The target is a DJ-1/PfpI family protein: MKKILLITGDFSEDYEVMVPWQALNMLGFRVDVVCPGKRTGEFIKTAIHDFEGDQTYTEKPGHLFRLTASFDDIRLQEYSGVYISGGRSSEYLRLNKSVLDIVHYAMNLTLPVAAICHGPQILAAAGVLKGRKLTGYFTVKPEVEMAGGQWVTAADDEAIVDGNLITATTWMGHPAILRHFITQMGTSIIH

The starting binder: LKYPFRSDALLHRALERMANAGYALQREHVDGNAEKNPFPDSSEVEPAVNREWARIIAEVLRE

Predicted structure:
């Protein structure tokens, strides 16, 4: 059974935590959902982002989500891929040295790394974007470019694939980012 | 994978339908609790999501 590390925090986007966790789990992966400073069975609070045609999203309370693993117990060699949820949690997770080290090592090992919405802020802070092509929520473009990334403007339902790095704009990109992520973890399609 | 999807296109279609159903059920659960409990426990909606997704997967596998 392949294991996925899903990095979250308080006010991660609700759909961007719950959909990947439950879909990947139902499809046969073990999904370890973690948050720095928290243990298995502790909760994060999520937030729902609504895109109503204004200059950016609005935000409302989402769910309590029960973590499925303890952050301090992570051994990255046990994982087949890393998935970074989006939302406001990225704004402080990008300050966490352990989070940055994990994503740095995952990229150096060329593990599949998926990042959605604001999740690329963590990759930018980890210093792993030089020369890489990616997308994200449109407001992270300057941060990605300052970190040396090659920004790609993507449709809401599109994912951008650059080797092991798979990115999408918002939760509307879940079908694309999840499919590419699953495929990169070496999951075979039965013919 | 736990399920034998015969193409990337079928896997994508399953994920698309699953994601859309998940958004609807999760949002309905939040909206139904908004005044009484602004952060309802996600485990309360998980069984309904699982049932709907199992139905979707079965339908796609028959294609």

The binder's first helix ran from target P175 and R179 past Y15 to H63, and its second lay against target Q22 and M26. The loop between them followed the target strand at K60–L64, while the N-terminal tail reached target L27 and I190. All structures were computed, and the effect of each substitution was inferred from those predictions rather than measured.

## Mutant 1

The L15→K + R27→L mutant was predicted to associate far less readily than the working design, at this point the starting binder. No reliable bound structure emerged. Binder L15 had packed against target P175, L178 and R179, an unpromising place for a positive charge, and leucine could not replace binder R27's salt bridge to target D50. Either could have been responsible.

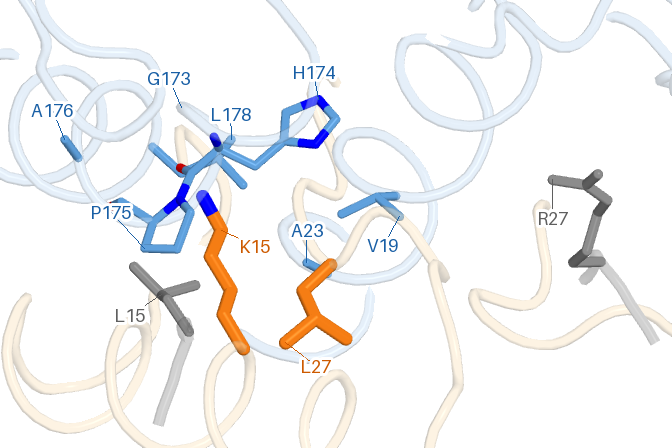
L15→K + R27→L laid onto the earlier pose near target P175 and L178, with old side chains gray, new ones orange and target residues blue. In every panel, a dashed line is a polar contact in that particular model; the text follows the consensus of the predictions, so the two can differ.

## Mutant 2

For L1→T + F39→Q, predicted affinity fell sharply, and the binder could not be placed with confidence. Binder L1 had rested on target F29, I182 and T187, and binder F39 on target F11, K45 and P61–H63. Both substitutions put polar groups where hydrophobic ones had packed.

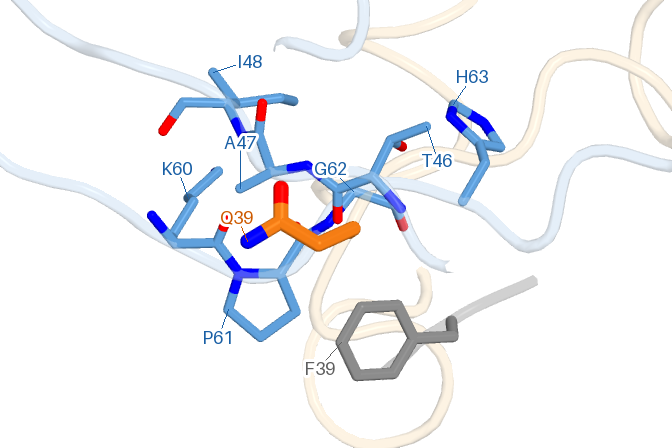
F39→Q laid onto the earlier pose near target P61, G62 and H63.

## Mutant 3

Y23→F + F39→W was expected to leave binding about as it was. Binder F23 stayed on target Y15 and W171 but lost tyrosine's contact with V19 and its hydrogen bonds to H174 and the W171 backbone. Binder W39 kept the old contacts, reached target L64 and hydrogen-bonded to the target T46 backbone. The site evidently had room for a larger ring, though gains and losses may have cancelled.

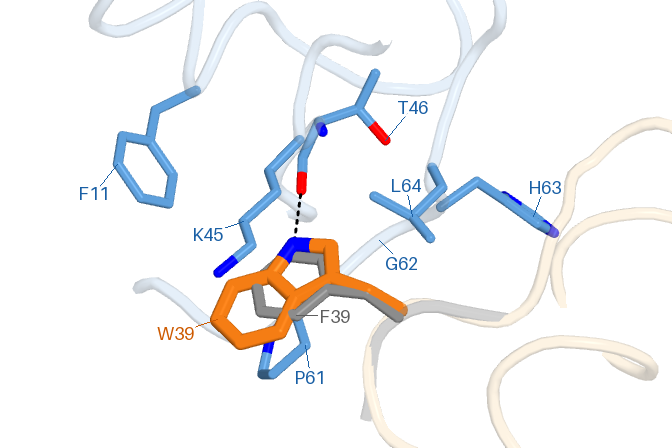
F39→W with target F11, K45, T46 and P61–L64.

## Mutant 4

The P4→W + P38→Q mutant associated less readily in the prediction. Binder W4 packed on target I190 and H191, where proline had only grazed I190, and binder Q38 still met target P61. Binder K2 lost its packing on target L27. Removing two prolines may have loosened the loops, a cost that contacts would not show.

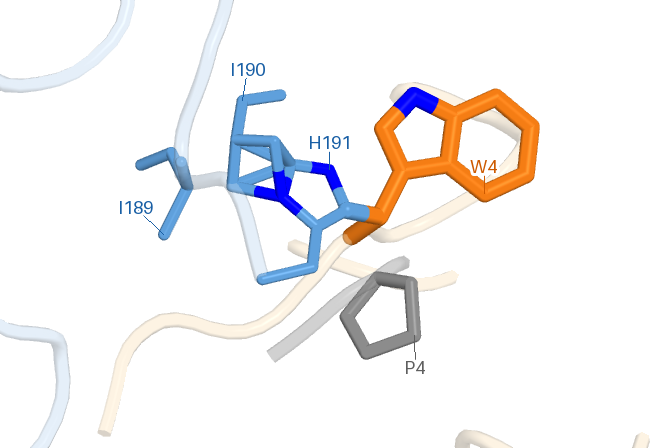
P4→W beside target I189, I190 and H191.

## Mutant 5

With D8→V + H12→L, computed affinity was roughly retained. Binder H12 had packed on target P175, A176 and R179 and hydrogen-bonded to R179; leucine kept only P175. Binder V8 packed on target R179, which aspartate had only brushed, and binder L1 gained a backbone hydrogen bond to target S188. These additions may have offset the loss.

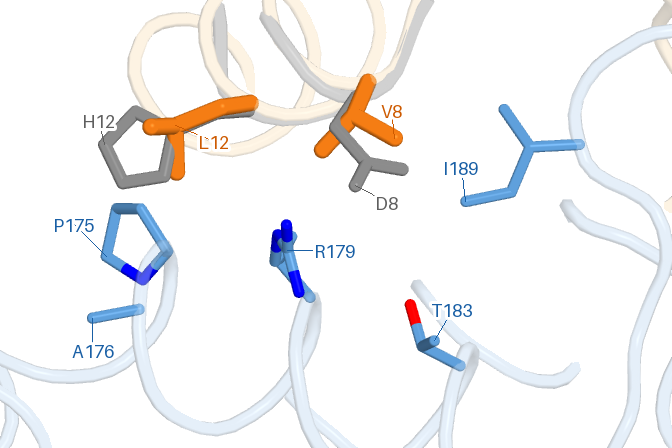
D8→V + H12→L near target P175, A176 and R179.

## Mutant 6

Y3→F + E46→P was expected to weaken binding. Binder F3 gained packing on target L27 and I182, but neighbouring binder K2 lost its backbone hydrogen bond to target L27. Binder P46 still lay against target W21 and Q22, without the former backbone hydrogen bond to Q22. Proline may also have strained the second helix.

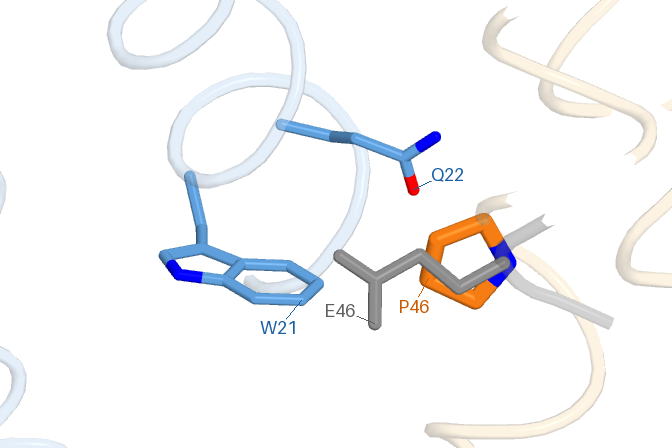
E46→P against target W21 and Q22.

## Mutant 7

The V30→F + S42→D mutant was modelled as associating far less readily, with no dependable placement. Binder V30 had sat against target G62 and H63, while binder S42 had packed on target M18 and H63 and hydrogen-bonded to the L64 backbone. A bulky ring or a carboxylate could each have disrupted this close fit.

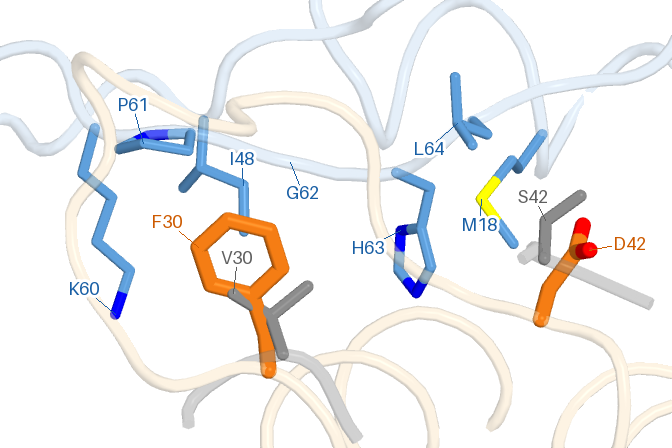
V30→F + S42→D laid onto the earlier pose near target M18 and G62–L64.

## Mutant 8

For L1→F + R6→F, predicted affinity held about steady. Binder F1 gave up leucine's packing on target F29, I182 and T187 and found no lasting replacement. Binder F6 settled on target I190, which arginine had only skimmed. The first residue's packing therefore looked dispensable, or at least replaceable.

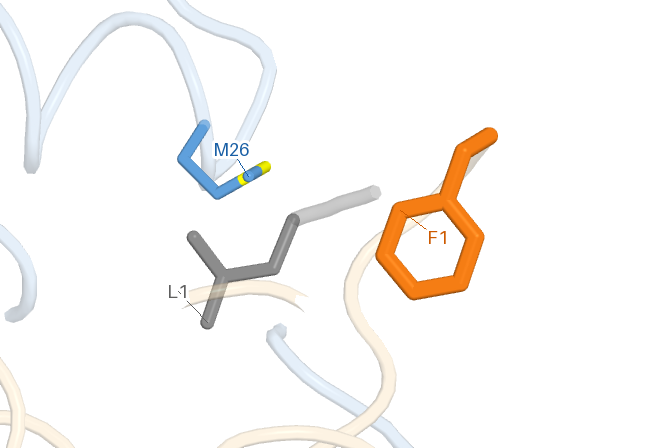
L1→F with target M26, the old binder laid onto the new pose.

## Mutant 9

R6→Q + L15→I was expected to weaken binding greatly. Binder Q6 made no stable target contact, but arginine had contributed little there. Binder I15 kept target P175 and L178 and lost R179, while binder K2 came away from target L27. Since mutant 8 had tolerated losing R6, isoleucine's branching close to the backbone was the likelier problem.

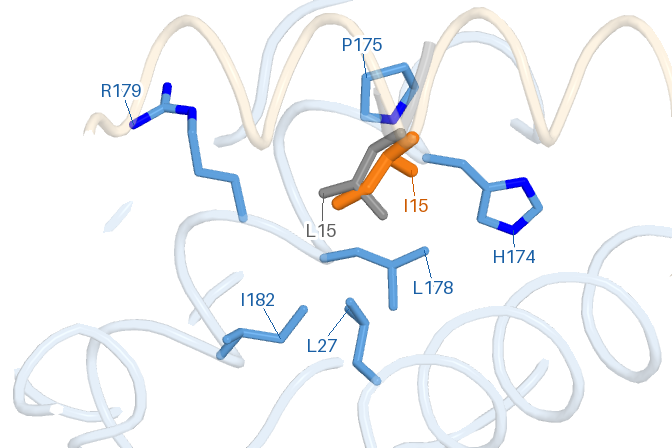
L15→I among target P175, L178, R179 and I182.

## Mutant 10

The L15→Y + F39→S mutant was predicted to associate far less readily, and its bound position was unresolved. Tyrosine may have been too large for the space by target P175 and L178, and serine too small to cover target F11, K45 and P61–H63.

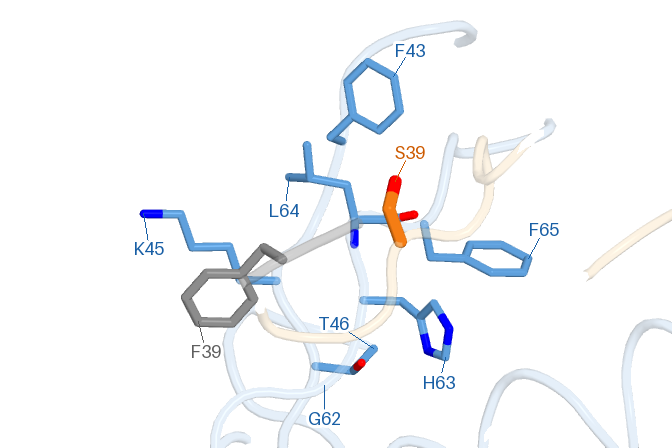
F39→S laid onto the earlier pose near target K45, G62 and H63.

## Mutant 11

With L11→M + F39→V, computed affinity dropped steeply. Binder M11 packed on target R179 as leucine had. Binder V39 touched target K45, P61, H63 and L64 but lost F11 and G62, and binder P38 left target P61. Hydrophobicity alone seemed insufficient at binder position 39, although the methionine was not tested separately.

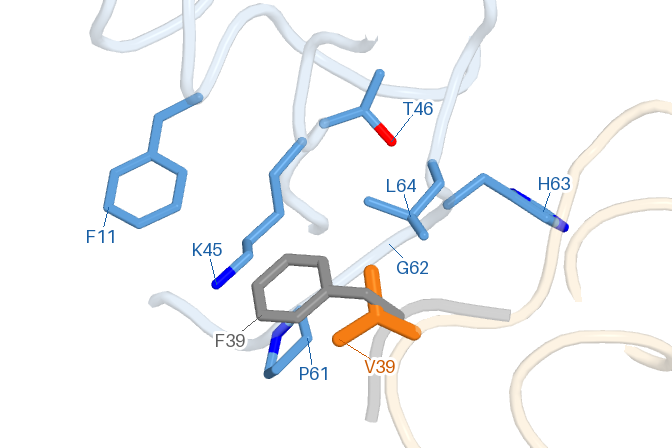
F39→V with target F11, K45 and P61–L64.

## Mutant 12

D41→G + E46→D was expected to weaken binding severely, and no convincing complex was obtained. Binder D41 had been only marginally in contact, but glycine could have loosened the backbone between binder P40 and S42, both hydrogen-bonded to target L64. Aspartate, shorter and less suited to helices than glutamate, may have fitted poorly against target W21 and Q22.

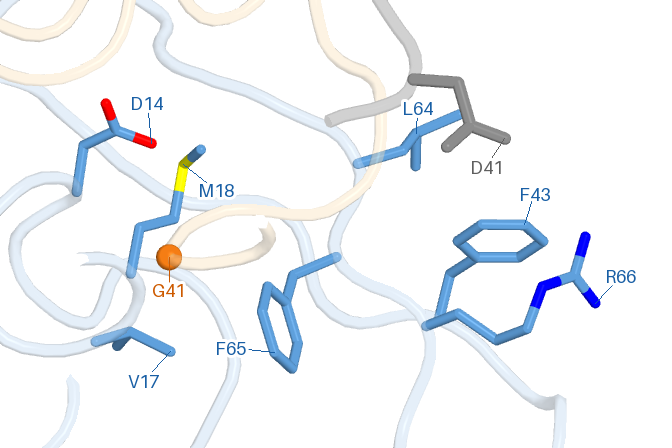
D41→G laid onto the earlier pose near target F43, L64 and R66.

## Mutant 13

The L1→Q + I57→V mutant was modelled as associating about as readily as the working design. Binder Q1 lost leucine's packing and only grazed target I190, and binder V57 largely withdrew from target M26. Binder K2 left target L27, while binder Y3 gained a hydrogen bond to the target M26 backbone. The tail's tolerance here made F39→Q the stronger suspect in mutant 2.

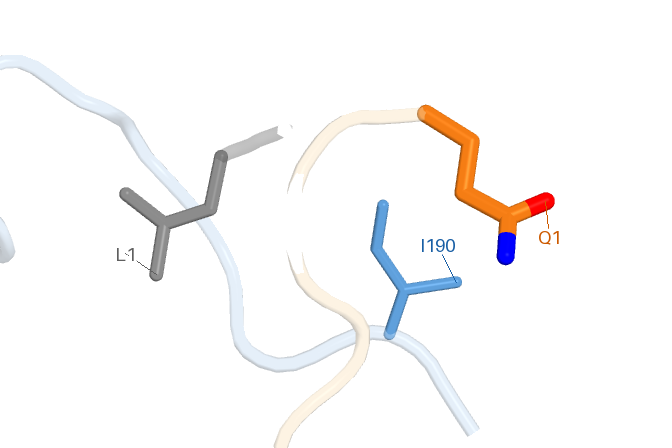
L1→Q with target I190, the old binder laid onto the new pose.

## Mutant 14

For Y23→T + Q26→L, predicted affinity improved, and this became the working design. Binder T23 kept only target Y15, giving up V19, W171 and both of tyrosine's hydrogen bonds. Binder L26 packed on target Y15, M18 and H63, where glutamine had packed on M18 alone. Binder A19 also reached target P175, and binder R27 reached target Y15. Leucine plausibly suited this largely nonpolar patch, and the smaller threonine may have let the helix settle, but neither was isolated.

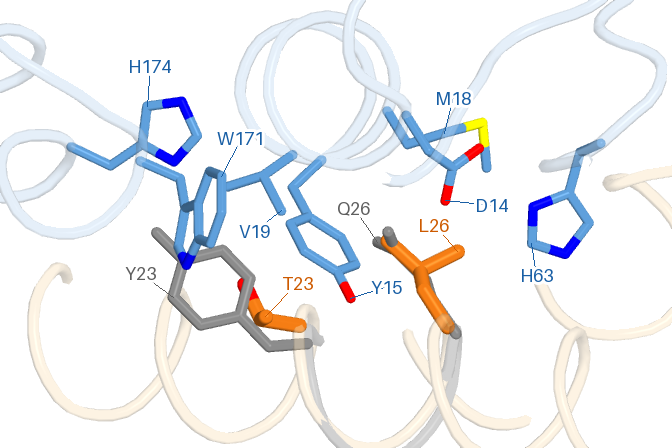
Y23→T + Q26→L among target Y15, M18, H63 and W171.

## Mutant 15

D8→E + W53→F was expected to improve binding further, and both substitutions were carried forward. Binder D8 had by now been packing on target R179 and I189; the longer glutamate kept I189 and formed a salt bridge with R179. Binder F53 retained target Q22, A23 and M26, losing only V19. Binder L1 and F5 gained contacts too. The salt bridge was an attractive explanation, but the smaller ring could also have helped.

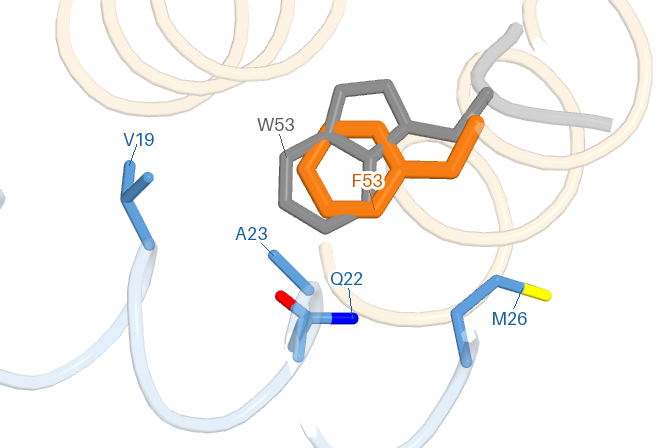
W53→F with target V19, Q22, A23 and M26.

## Mutant 16

The E16→Q + T23→V mutant was predicted to associate about as readily as the new working design, which was kept. Binder Q16 packed on target P175 as glutamate had. Binder V23 added target W171 to Y15, while binder M18 lost target A23 and M26. Neither the charge at position 16 nor the hydroxyl at 23 appeared essential.

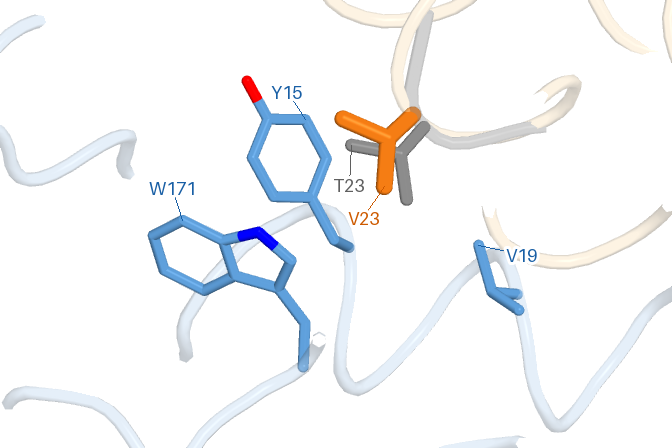
T23→V beside target Y15, V19 and W171.

## The final design

Mutant 15 was the best overall, carrying D8→E + Y23→T + Q26→L + W53→F. Its interface was confidently modelled, and its predicted binding was far better than the starting binder's.

Final sequence: LKYPFRSEALLHRALERMANAGTALLREHVDGNAEKNPFPDSSEVEPAVNREFARIIAEVLRE

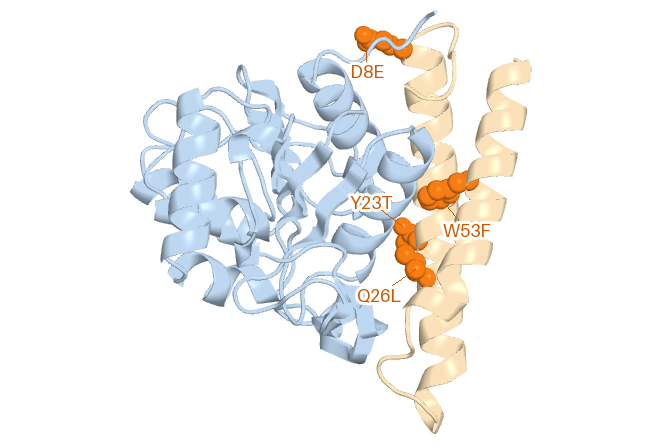
The whole final complex, with the target pale blue, the binder pale orange and side chains that differ from the start as orange spheres.

## What the target wanted

The predictions favored leucine at binder position 15, against target P175, L178 and R179, and a large aromatic at binder position 39, against target F11, K45 and P61–H63. Every mutant with lysine, isoleucine or tyrosine at 15, or glutamine, serine or valine at 39, fared far worse. All substitutions came in pairs, so these preferences were inferences.

The gains in predicted binding came with leucine at binder 26 beside a small residue at 23, covering target Y15, M18 and H63, and with glutamate at binder 8 facing target R179 alongside phenylalanine at 53 on target Q22, A23 and M26. Binder positions 1, 12, 16 and 57 tolerated some change.

The predictions also favored preserving binder R27's salt bridge to target D50, the compact V30 and S42 beside target H63, the backbone pairing with target L64, and binder E46 on target W21 and Q22. The changes to avoid, on this evidence, were added bulk or charge around binder 30 and 42, loss of the loop prolines, glycine at 41, and proline or aspartate at 46.